The target is ferrous iron transport protein A from Lachnospiraceae.

Target sequence: MESLSNARRGETCTIKWMFGSPVHLAWMDELHMRPGSQVTVIQNTMGSLIVGVDGRRLAVSRDAADQIKY

Starting nanobody, numbered sequentially along the chain: QVQLVESGGGLAKPGGSLRLSCVATGTTHSINQMGWYRQAPGKDRELVAEIGSGGSTKYADSVKGRFTISRDDAKNAVYLQMSDLKSEDTAVYYCNIDILFSSGGWVMAADYWGQGTRVTVSS

The predicted pose of the binder on its target:
Amino acid sequence: MESLSNARRGETCTIKWMFGSPVHLAWMDELHMRPGSQVTVIQNTMGSLIVGVDGRRLAVSRDAADQIKY
Amino acid sequence: QVQLVESGGGLAKPGGSLRLSCVATGTTHSINQMGWYRQAPGKDRELVAEIGSGGSTKYADSVKGRFTISRDDAKNAVYLQMSDLKSEDTAVYYCNIDILFSSGGWVMAADYWGQGTRVTVSS
């Protein structure tokens, strides 16, 4: 099990779980980031990731990506 | 659920004008960048105009001087005033916005697209 922040460009990750405040979890759910979601890593740079989820591109800060496990 | 509602497309004659509108509903989050893209049959989607939260604008060369983008943050809306329309402006026009979800150093941002509104310019 790894944090999304460690995923490499081109990987498709299936989320196992997320942790965080109720607000962060609600925002993740609004963006379709849920256990079982497939996340494709488009880019992983120093401070953030660009990922594909359910046909949408998301920019994800390292702090947010650290809360997402796959 | 965030939805983008586009309006203002339709038929126009060369030299005519149309005003496109796009309103984002279903969010209380900040909107960063807003813009308009278009796709003509058999062509790739291309940028027409974009406007940042600070008001800076960028236009495709083919529309400079004829189109004006504006935004109204109180309504979560972006507009495209199209003047001096030409047949090559015929396309489906798509609204695009970026929504920010942030709390301190925790940030996620997502782009959203409208369903498209058709603009046809013909004599």
């Amino acid at each position: 099990m790894e944090s999304l922040s460690n995923a490499r460009r081109g990987e498709t990750c299936t989320i196992k779980w997320m942790f965080g405040s109720p607000v962060h979890l609600a925002w993740m759910d609004e963006l379709h980031m849920r256990p079982g979601s497939q996340v494709t890593v488009i880019q992983n740079t120093m401070g953030s990731l660009i990922v594909g989820v359910d046909g949408r591109r998301l920019a994800v800060s390292r702090d947010a990506a650290d809360q997402i496990k796959y | 659920q965030v939805q983008l509602v586009e309006s203002g497309g339709g038929l126009a004659k060369p030299g005519g004008s149309l005003r496109l509108s796009c309103v984002a509903t279903g969010t209380t989050h900040s909107i960063n960048q807003m813009g308009w893209y278009r796709q003509a049959p058999g062509k790739d989607r291309e940028l027409v105009a974009e406007i940042g939260s600070g008001g800076s604008t960028k236009y495709a060369d083919s529309v400079k001087g004829r189109f004006t983008i504006s935004r109204d943050d109180a309504k979560n809306a972006v507009y495209l005033q199209m003047s001096d329309l030409k047949s090559e402006d015929t396309a489906v026009y798509y609204c695009n916005i970026d929504i920010l979800f942030s709390s301190g150093g925790w940030v996620m941002a997502a782009d959203y697209w409208g369903q498209g509104t058709r603009v046809t310019v013909s004599s």

All structures and effects described here are computed by a predictive model, and no binding was measured.

## Variant 1: Trp106Phe/Ala109Ile

Both mutations lie in the binder's CDR3 loop. Trp106 rests against the target's helical residues His24, Trp27, Met28 and Ala64, and hydrogen-bonds to His24 and Gln67. Ala109 pairs backbone to backbone with Ala59 in a target strand.

Predicted binding is stronger, and this variant becomes the running best. Phe106 gives up the hydrogen bonds but keeps the packing and extends it to Gln67. Ile109 preserves the backbone pairing, and binder Ala110 now touches target Leu31. Phenylalanine may fit better, or the β-branched isoleucine may favor an extended backbone; their contributions cannot be separated.

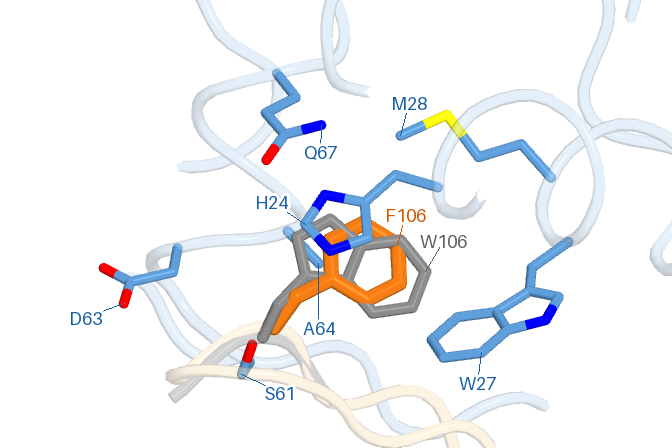
Trp106Phe among target His24, Trp27, Met28, Ala64 and Gln67, with the old side chain gray, the new one orange and target residues blue. These views use one predicted model apiece and draw its polar contacts as dashes; the text counts only contacts that most of the models share.

## Variant 2: Met108Trp

Met108, also in CDR3, lies against a hydrophobic patch formed by target Leu31, Met33 and Val60.

Predicted affinity decreases sharply, and the running best stands. The model cannot place the binder reliably, so there are no new contacts to read. A rigid indole is probably too bulky for a space that accommodates flexible methionine.

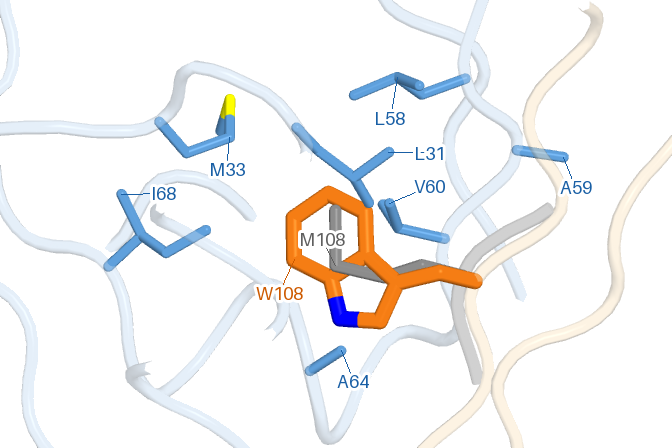
Met108Trp beside target Leu31, Met33, Leu58 and Val60.

## Variant 3: Ser103Asp/Gly104Ala

In CDR3, Ser103 touches target Trp27, while Gly104 has no consistent partner.

Predicted binding is essentially unchanged, and neither mutation is kept. Asp103 stays against Trp27 and adds packing and a hydrogen bond with target His24; Ala104 remains free. The new bond may only repay the cost of drawing a carboxylate out of water.

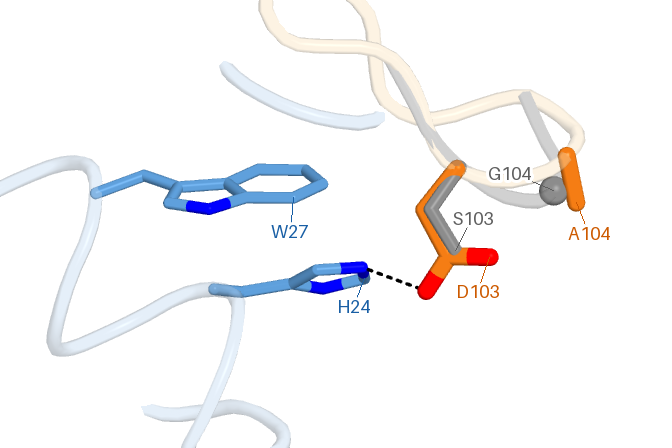
Ser103Asp/Gly104Ala near target His24 and Trp27.

## Variant 4: Val107Ile

Binder Val107 hydrogen-bonds through its backbone to Ser61, in a target loop, and also leans against that residue.

Predicted affinity stays about level, so valine remains. Ile107 makes the same contacts. Its extra carbon apparently finds little more surface to bury.

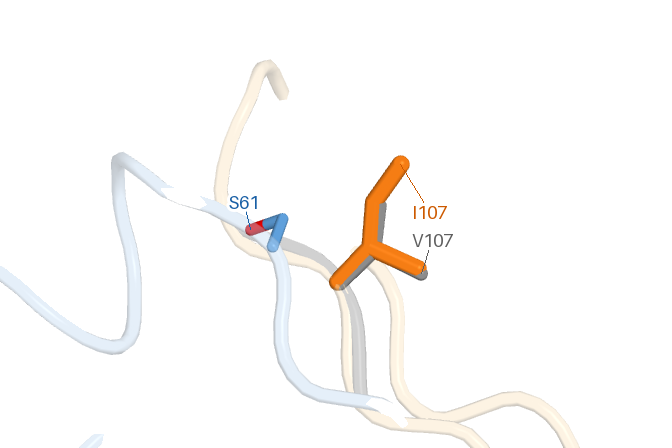
Val107Ile next to target Ser61.

## Variant 5: Phe101Leu/Phe106Asp

These mutations replace two CDR3 aromatics. Phe101 covers target Trp27, Glu30 and Leu31, and Phe106 contacts His24, Trp27, Met28, Ala64 and Gln67.

The pair is predicted to diminish binding severely and is discarded. No dependable arrangement of the complex emerges. Aspartate would put a charge against a largely nonpolar surface, and leucine lacks a flat ring to lay against the helix. Either change, or both, could be responsible.

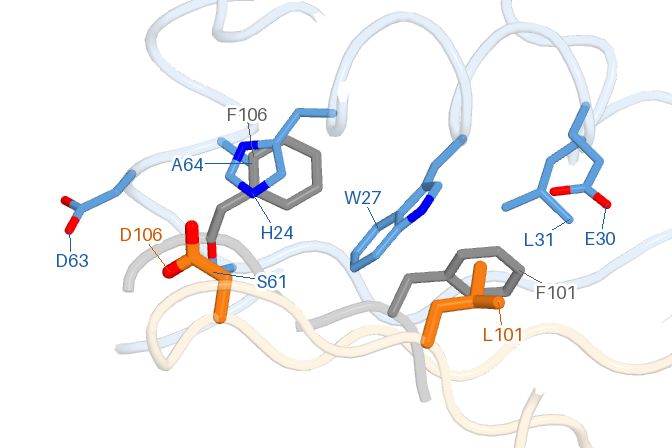
Phe101Leu/Phe106Asp with target His24, Trp27, Glu30, Leu31 and Ala64.

## Variant 6: Phe106Met/Ala110Leu

Binder Phe106 sits in its site around target His24 and Trp27, and the small Ala110 touches target Leu31.

Predicted binding is much weaker, leaving the running best in place. The binder's position is again too uncertain to interpret. Both replacements are hydrophobic, which suggests that shape matters as well: methionine may be a poor substitute for a ring, or leucine may crowd the space at 110.

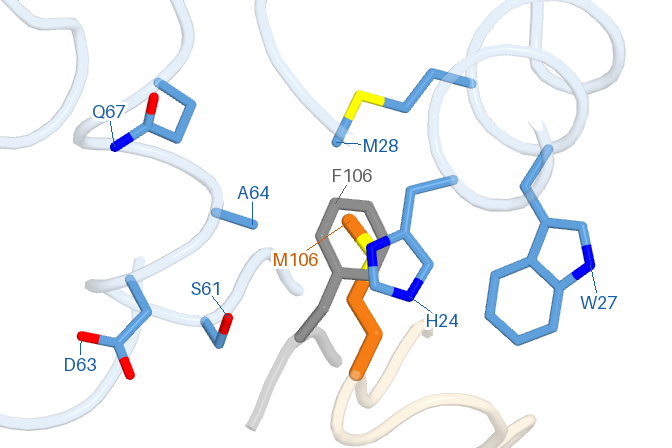
Phe106Met among target His24, Trp27, Met28, Ala64 and Gln67.

## Variant 7: Met108Ile

Here a branched side chain replaces the binder methionine that contacts target Leu31, Met33 and Val60.

Predicted affinity increases, and Ile108 joins Phe106 and Ile109 in the running best. It keeps Leu31 and Val60, and trades Met33 for Leu58 in the target strand. Nearby, binder Val107 loses its packing against Ser61, and Ala110 its contact with Leu31. Taken with the tryptophan result, this suggests that the patch prefers a compact aliphatic group. Isoleucine also has less flexibility to lose on binding.

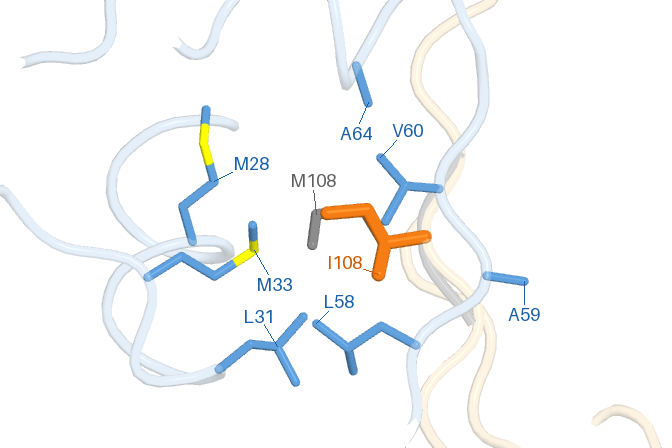
Met108Ile beside target Leu31, Met33, Leu58 and Val60.

## Variant 8: Asp111Glu

Further along CDR3, Asp111 makes backbone hydrogen bonds to Arg56 and Arg57 of the target strand and rests against Arg57.

The mutation is predicted to boost binding and is carried forward. Glu111 has the same contacts, so they do not explain the gain. Its longer side chain may bring the negative charge into a better position near the arginines, although no salt bridge appears.

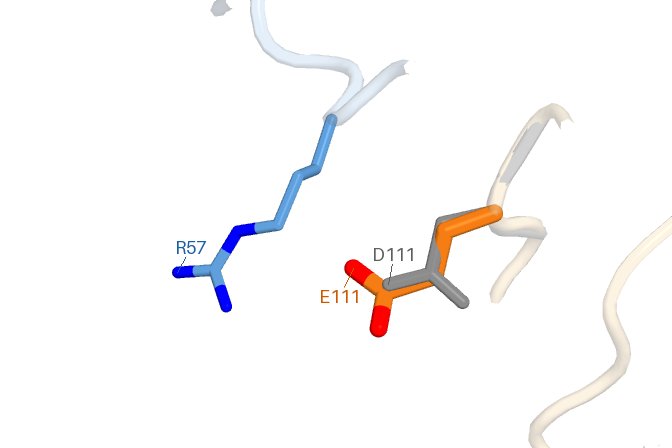
Asp111Glu alongside target Arg57.

## Variant 9: Ser103Arg/Glu111Thr

Binder Ser103 touches target Trp27. Glu111 lies along target Arg57 and bonds through its backbone to both Arg56 and Arg57.

Predicted binding is weaker, so the running best is retained. Arg103 reaches target Val23 as well as Trp27. Thr111 keeps the backbone pairing with Arg57 but loses the packing there and the bond to Arg56. Those losses, along with the missing negative charge, are a plausible cause, though Arg103 may contribute.

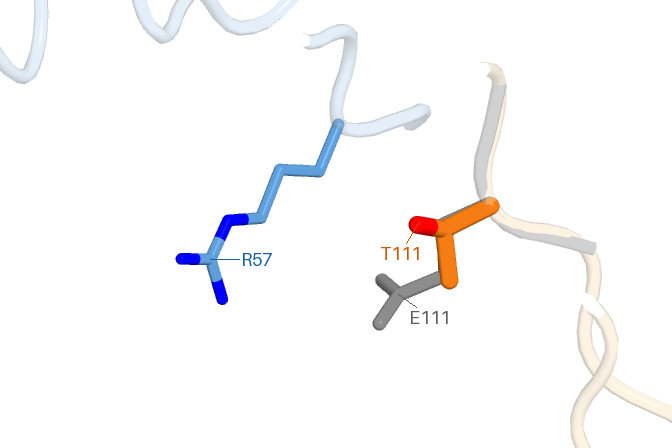
Glu111Thr alongside target Arg57.

## Variant 10: Ser30Lys

Ser30, in the binder's CDR1, makes no lasting contact with the target.

There is no appreciable change in predicted affinity, and serine stays. Lys30 finds no partner either, so its charge probably remains in solvent.

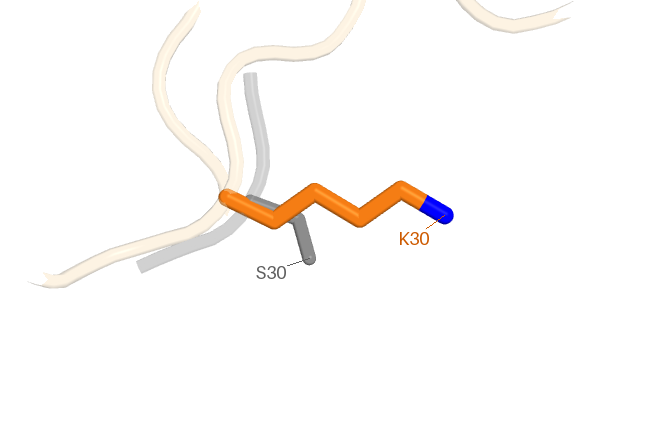
Ser30Lys, with no target residue close enough to be drawn.

## Variant 11: Tyr112Asp

At the end of CDR3, Tyr112 lies against target Arg56.

Predicted affinity decreases, and the mutation is dropped. Asp112 forms a salt bridge with Arg56, and binder Ile108 registers contact with Val60, but Glu111 loses its backbone bond to Arg56. An aromatic ring can offer arginine both a broad surface and a cation–π attraction. Here that seems to be worth more than an ion pair competing with water.

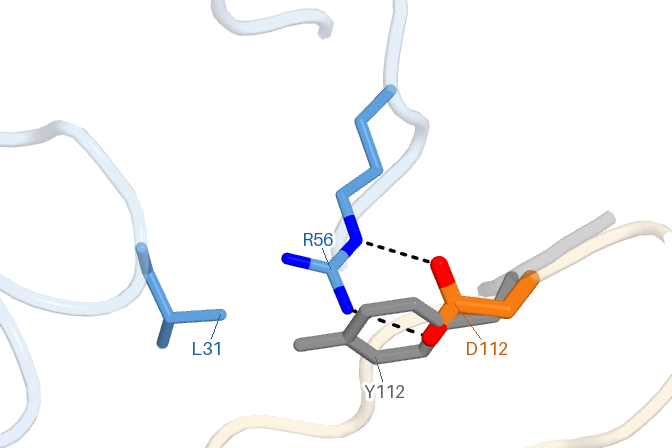
Tyr112Asp with target Arg56 and Leu31.

## Variant 12: Glu111Ala

This mutation trims the binder side chain that rests on target Arg57 down to a methyl group.

Predicted binding is weaker, and glutamate remains. Ala111 keeps the backbone bonds to Arg56 and Arg57 but no longer packs against Arg57. With only one residue changed, the loss points to the side chain itself. Length and negative charge probably both help, consistent with the aspartate and threonine results.

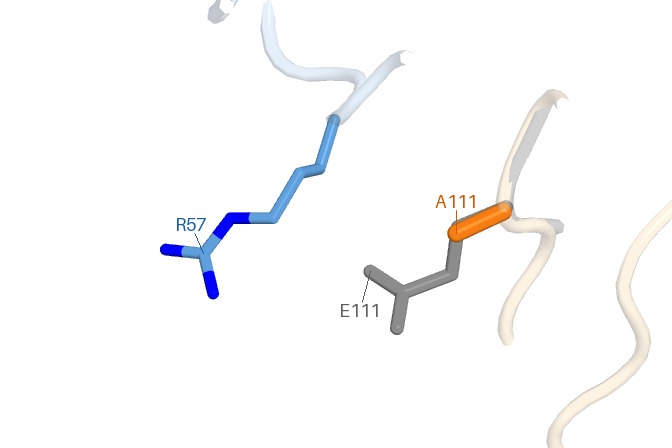
Glu111Ala alongside target Arg57.

## Variant 13: Phe101Asp/Tyr112Ser

Binder Phe101 covers target Trp27, Glu30 and Leu31, while Tyr112 contacts target Arg56.

Predicted affinity falls steeply, and neither mutation is adopted. The model settles on no trustworthy binding geometry. Asp101 would replace a nonpolar ring with a negative charge near Glu30, and Ser112 would offer Arg56 little surface. How the loss divides between them is unknown.

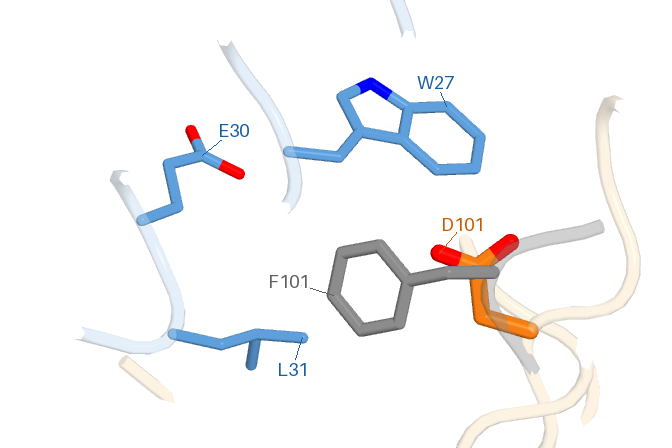
Phe101Asp near target Trp27, Glu30 and Leu31.

## Variant 14: Val107Ile

This mutation returns in a binder that now carries Ile108 and Glu111. In this setting, Val107 holds target Ser61 only through backbone hydrogen bonds.

Once more predicted binding is about the same, and valine is kept. Ile107 preserves the bonds and restores packing against Ser61, a contact that seems to count for little.

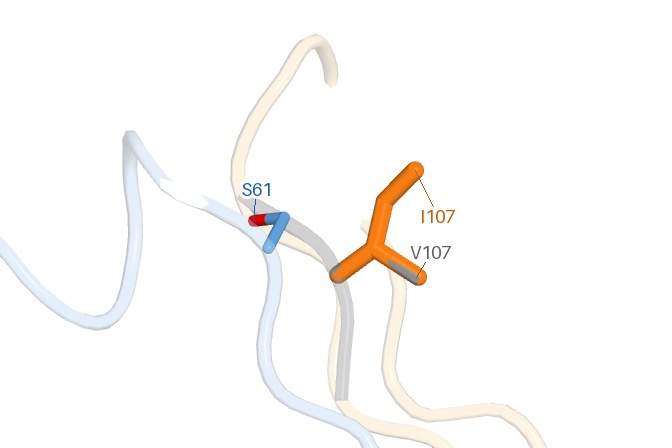
Val107Ile next to target Ser61.

## Variant 15: Val107Arg

A long, charged side chain now replaces the valine whose backbone bonds to target Ser61.

Predicted affinity hardly moves, so the running best is unchanged. Arg107 makes the same backbone bonds and adds nothing else. Since valine, isoleucine and arginine perform alike, this position probably contributes mainly through its main chain.

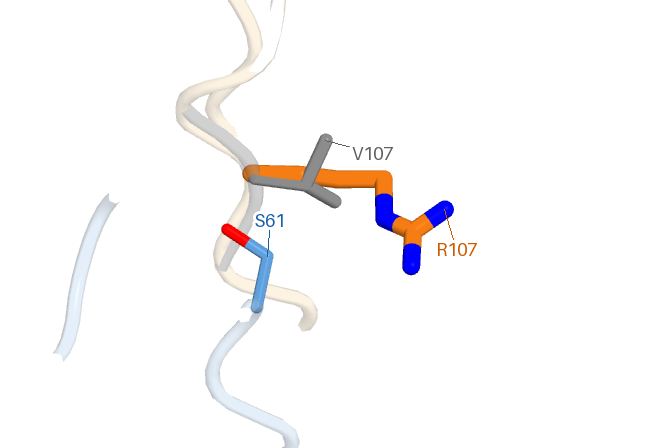
Val107Arg next to target Ser61.

## Variant 16: Gly105Thr

Gly105, in CDR3, makes a backbone hydrogen bond to target Ser61.

The mutation is predicted to leave binding much as it was and is not kept. Thr105 retains that bond, and both touches and hydrogen-bonds to target Asp63. The gain may be offset by the loss of bound water or of glycine's backbone freedom.

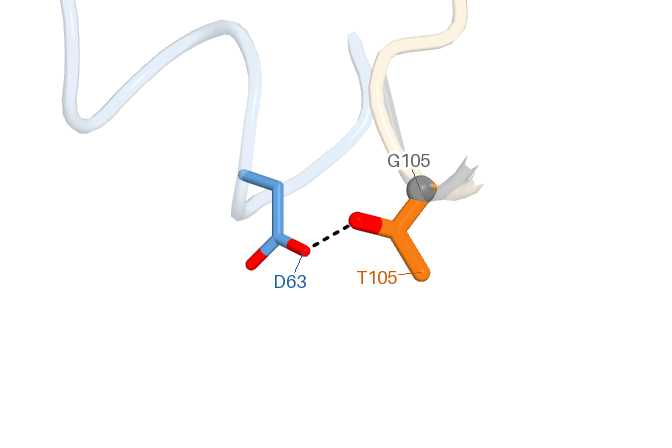
Gly105Thr beside target Asp63.

## Variant 17: Ser56Ile

Ser56 belongs to the binder's CDR2 and has no regular contact with the target.

Predicted binding is neither clearly stronger nor clearly weaker, and serine remains. Ile56 also stays clear of the target, so the added hydrophobic surface presumably has nothing to bury against.

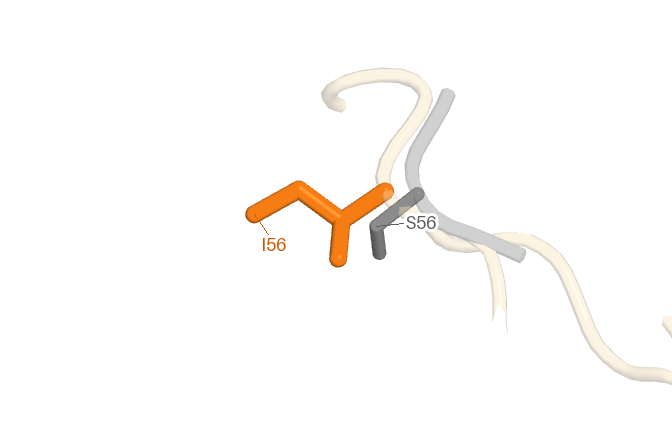
Ser56Ile, with no target residue within drawing range.

## Variant 18: His29Glu/Tyr112Lys

His29, in the binder's CDR1, touches target Trp27, and Tyr112 lies against target Arg56.

Predicted affinity decreases greatly, and the running best holds. Glu29 stays against Trp27 and gains a hydrogen bond to it. Lys112 brings a positive charge close to Arg56, while binder Glu111 loses its bond to Arg56 and its packing on Arg57. Repulsion on top of the lost ring is a likely explanation, though an effect of Glu29 cannot be excluded.

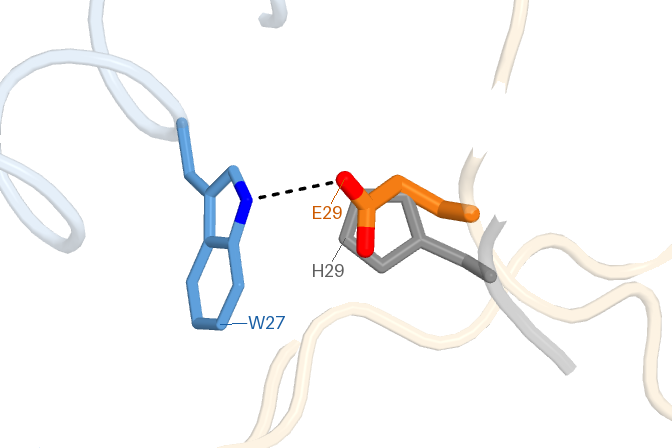
His29Glu beside target Trp27.

## The final design

The best design overall is variant 8, which carries Trp106Phe/Met108Ile/Ala109Ile/Asp111Glu. Its predicted binding is much stronger than that of the starting nanobody, and its interface is modelled with confidence.

Final sequence: QVQLVESGGGLAKPGGSLRLSCVATGTTHSINQMGWYRQAPGKDRELVAEIGSGGSTKYADSVKGRFTISRDDAKNAVYLQMSDLKSEDTAVYYCNIDILFSSGGFVIIAEYWGQGTRVTVSS

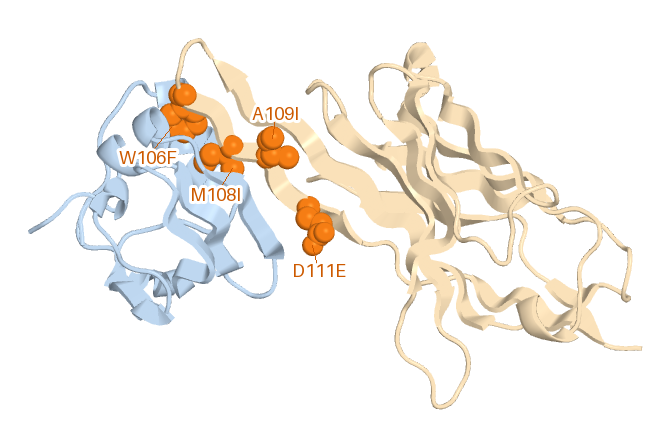
The whole final complex, with the target pale blue, the binder pale orange and the side chains that differ from the start as orange spheres.

## What this target wants from a binder

The predictions favor a CDR3 that lays hydrophobic side chains against the target's helices while pairing its backbone with the neighboring strand and loop. Binder Phe101 and Phe106 both contact target Trp27, supported by His29 and Ser103. Aromatic rings look the safest choice at 101 and 106, although every replacement came with a second mutation. Position 108 favors a compact aliphatic residue, isoleucine, against target Leu31 and Leu58, with a small alanine at 110 also touching Leu31.

Binder residues 105, 107, 109 and 111 supply backbone hydrogen bonds to target Ser61, Ala59, Arg57 and Arg56. The side chains at 105 and 107 tolerate the changes tried, and isoleucine is compatible with the pairing at 109. Beside the target's arginines, the predictions favor glutamate at 111 and tyrosine at 112.

They argue against tryptophan at 108, a short neutral side chain at 111 and a charged replacement for Tyr112, and they give reason for caution about removing the rings at 101 and 106. The mutations at binder positions 30 and 56, away from the target, bring no predicted benefit. Nor does an added hydrogen bond or salt bridge ensure stronger predicted binding: this target appears to reward well-fitted packing and intact backbone pairing more.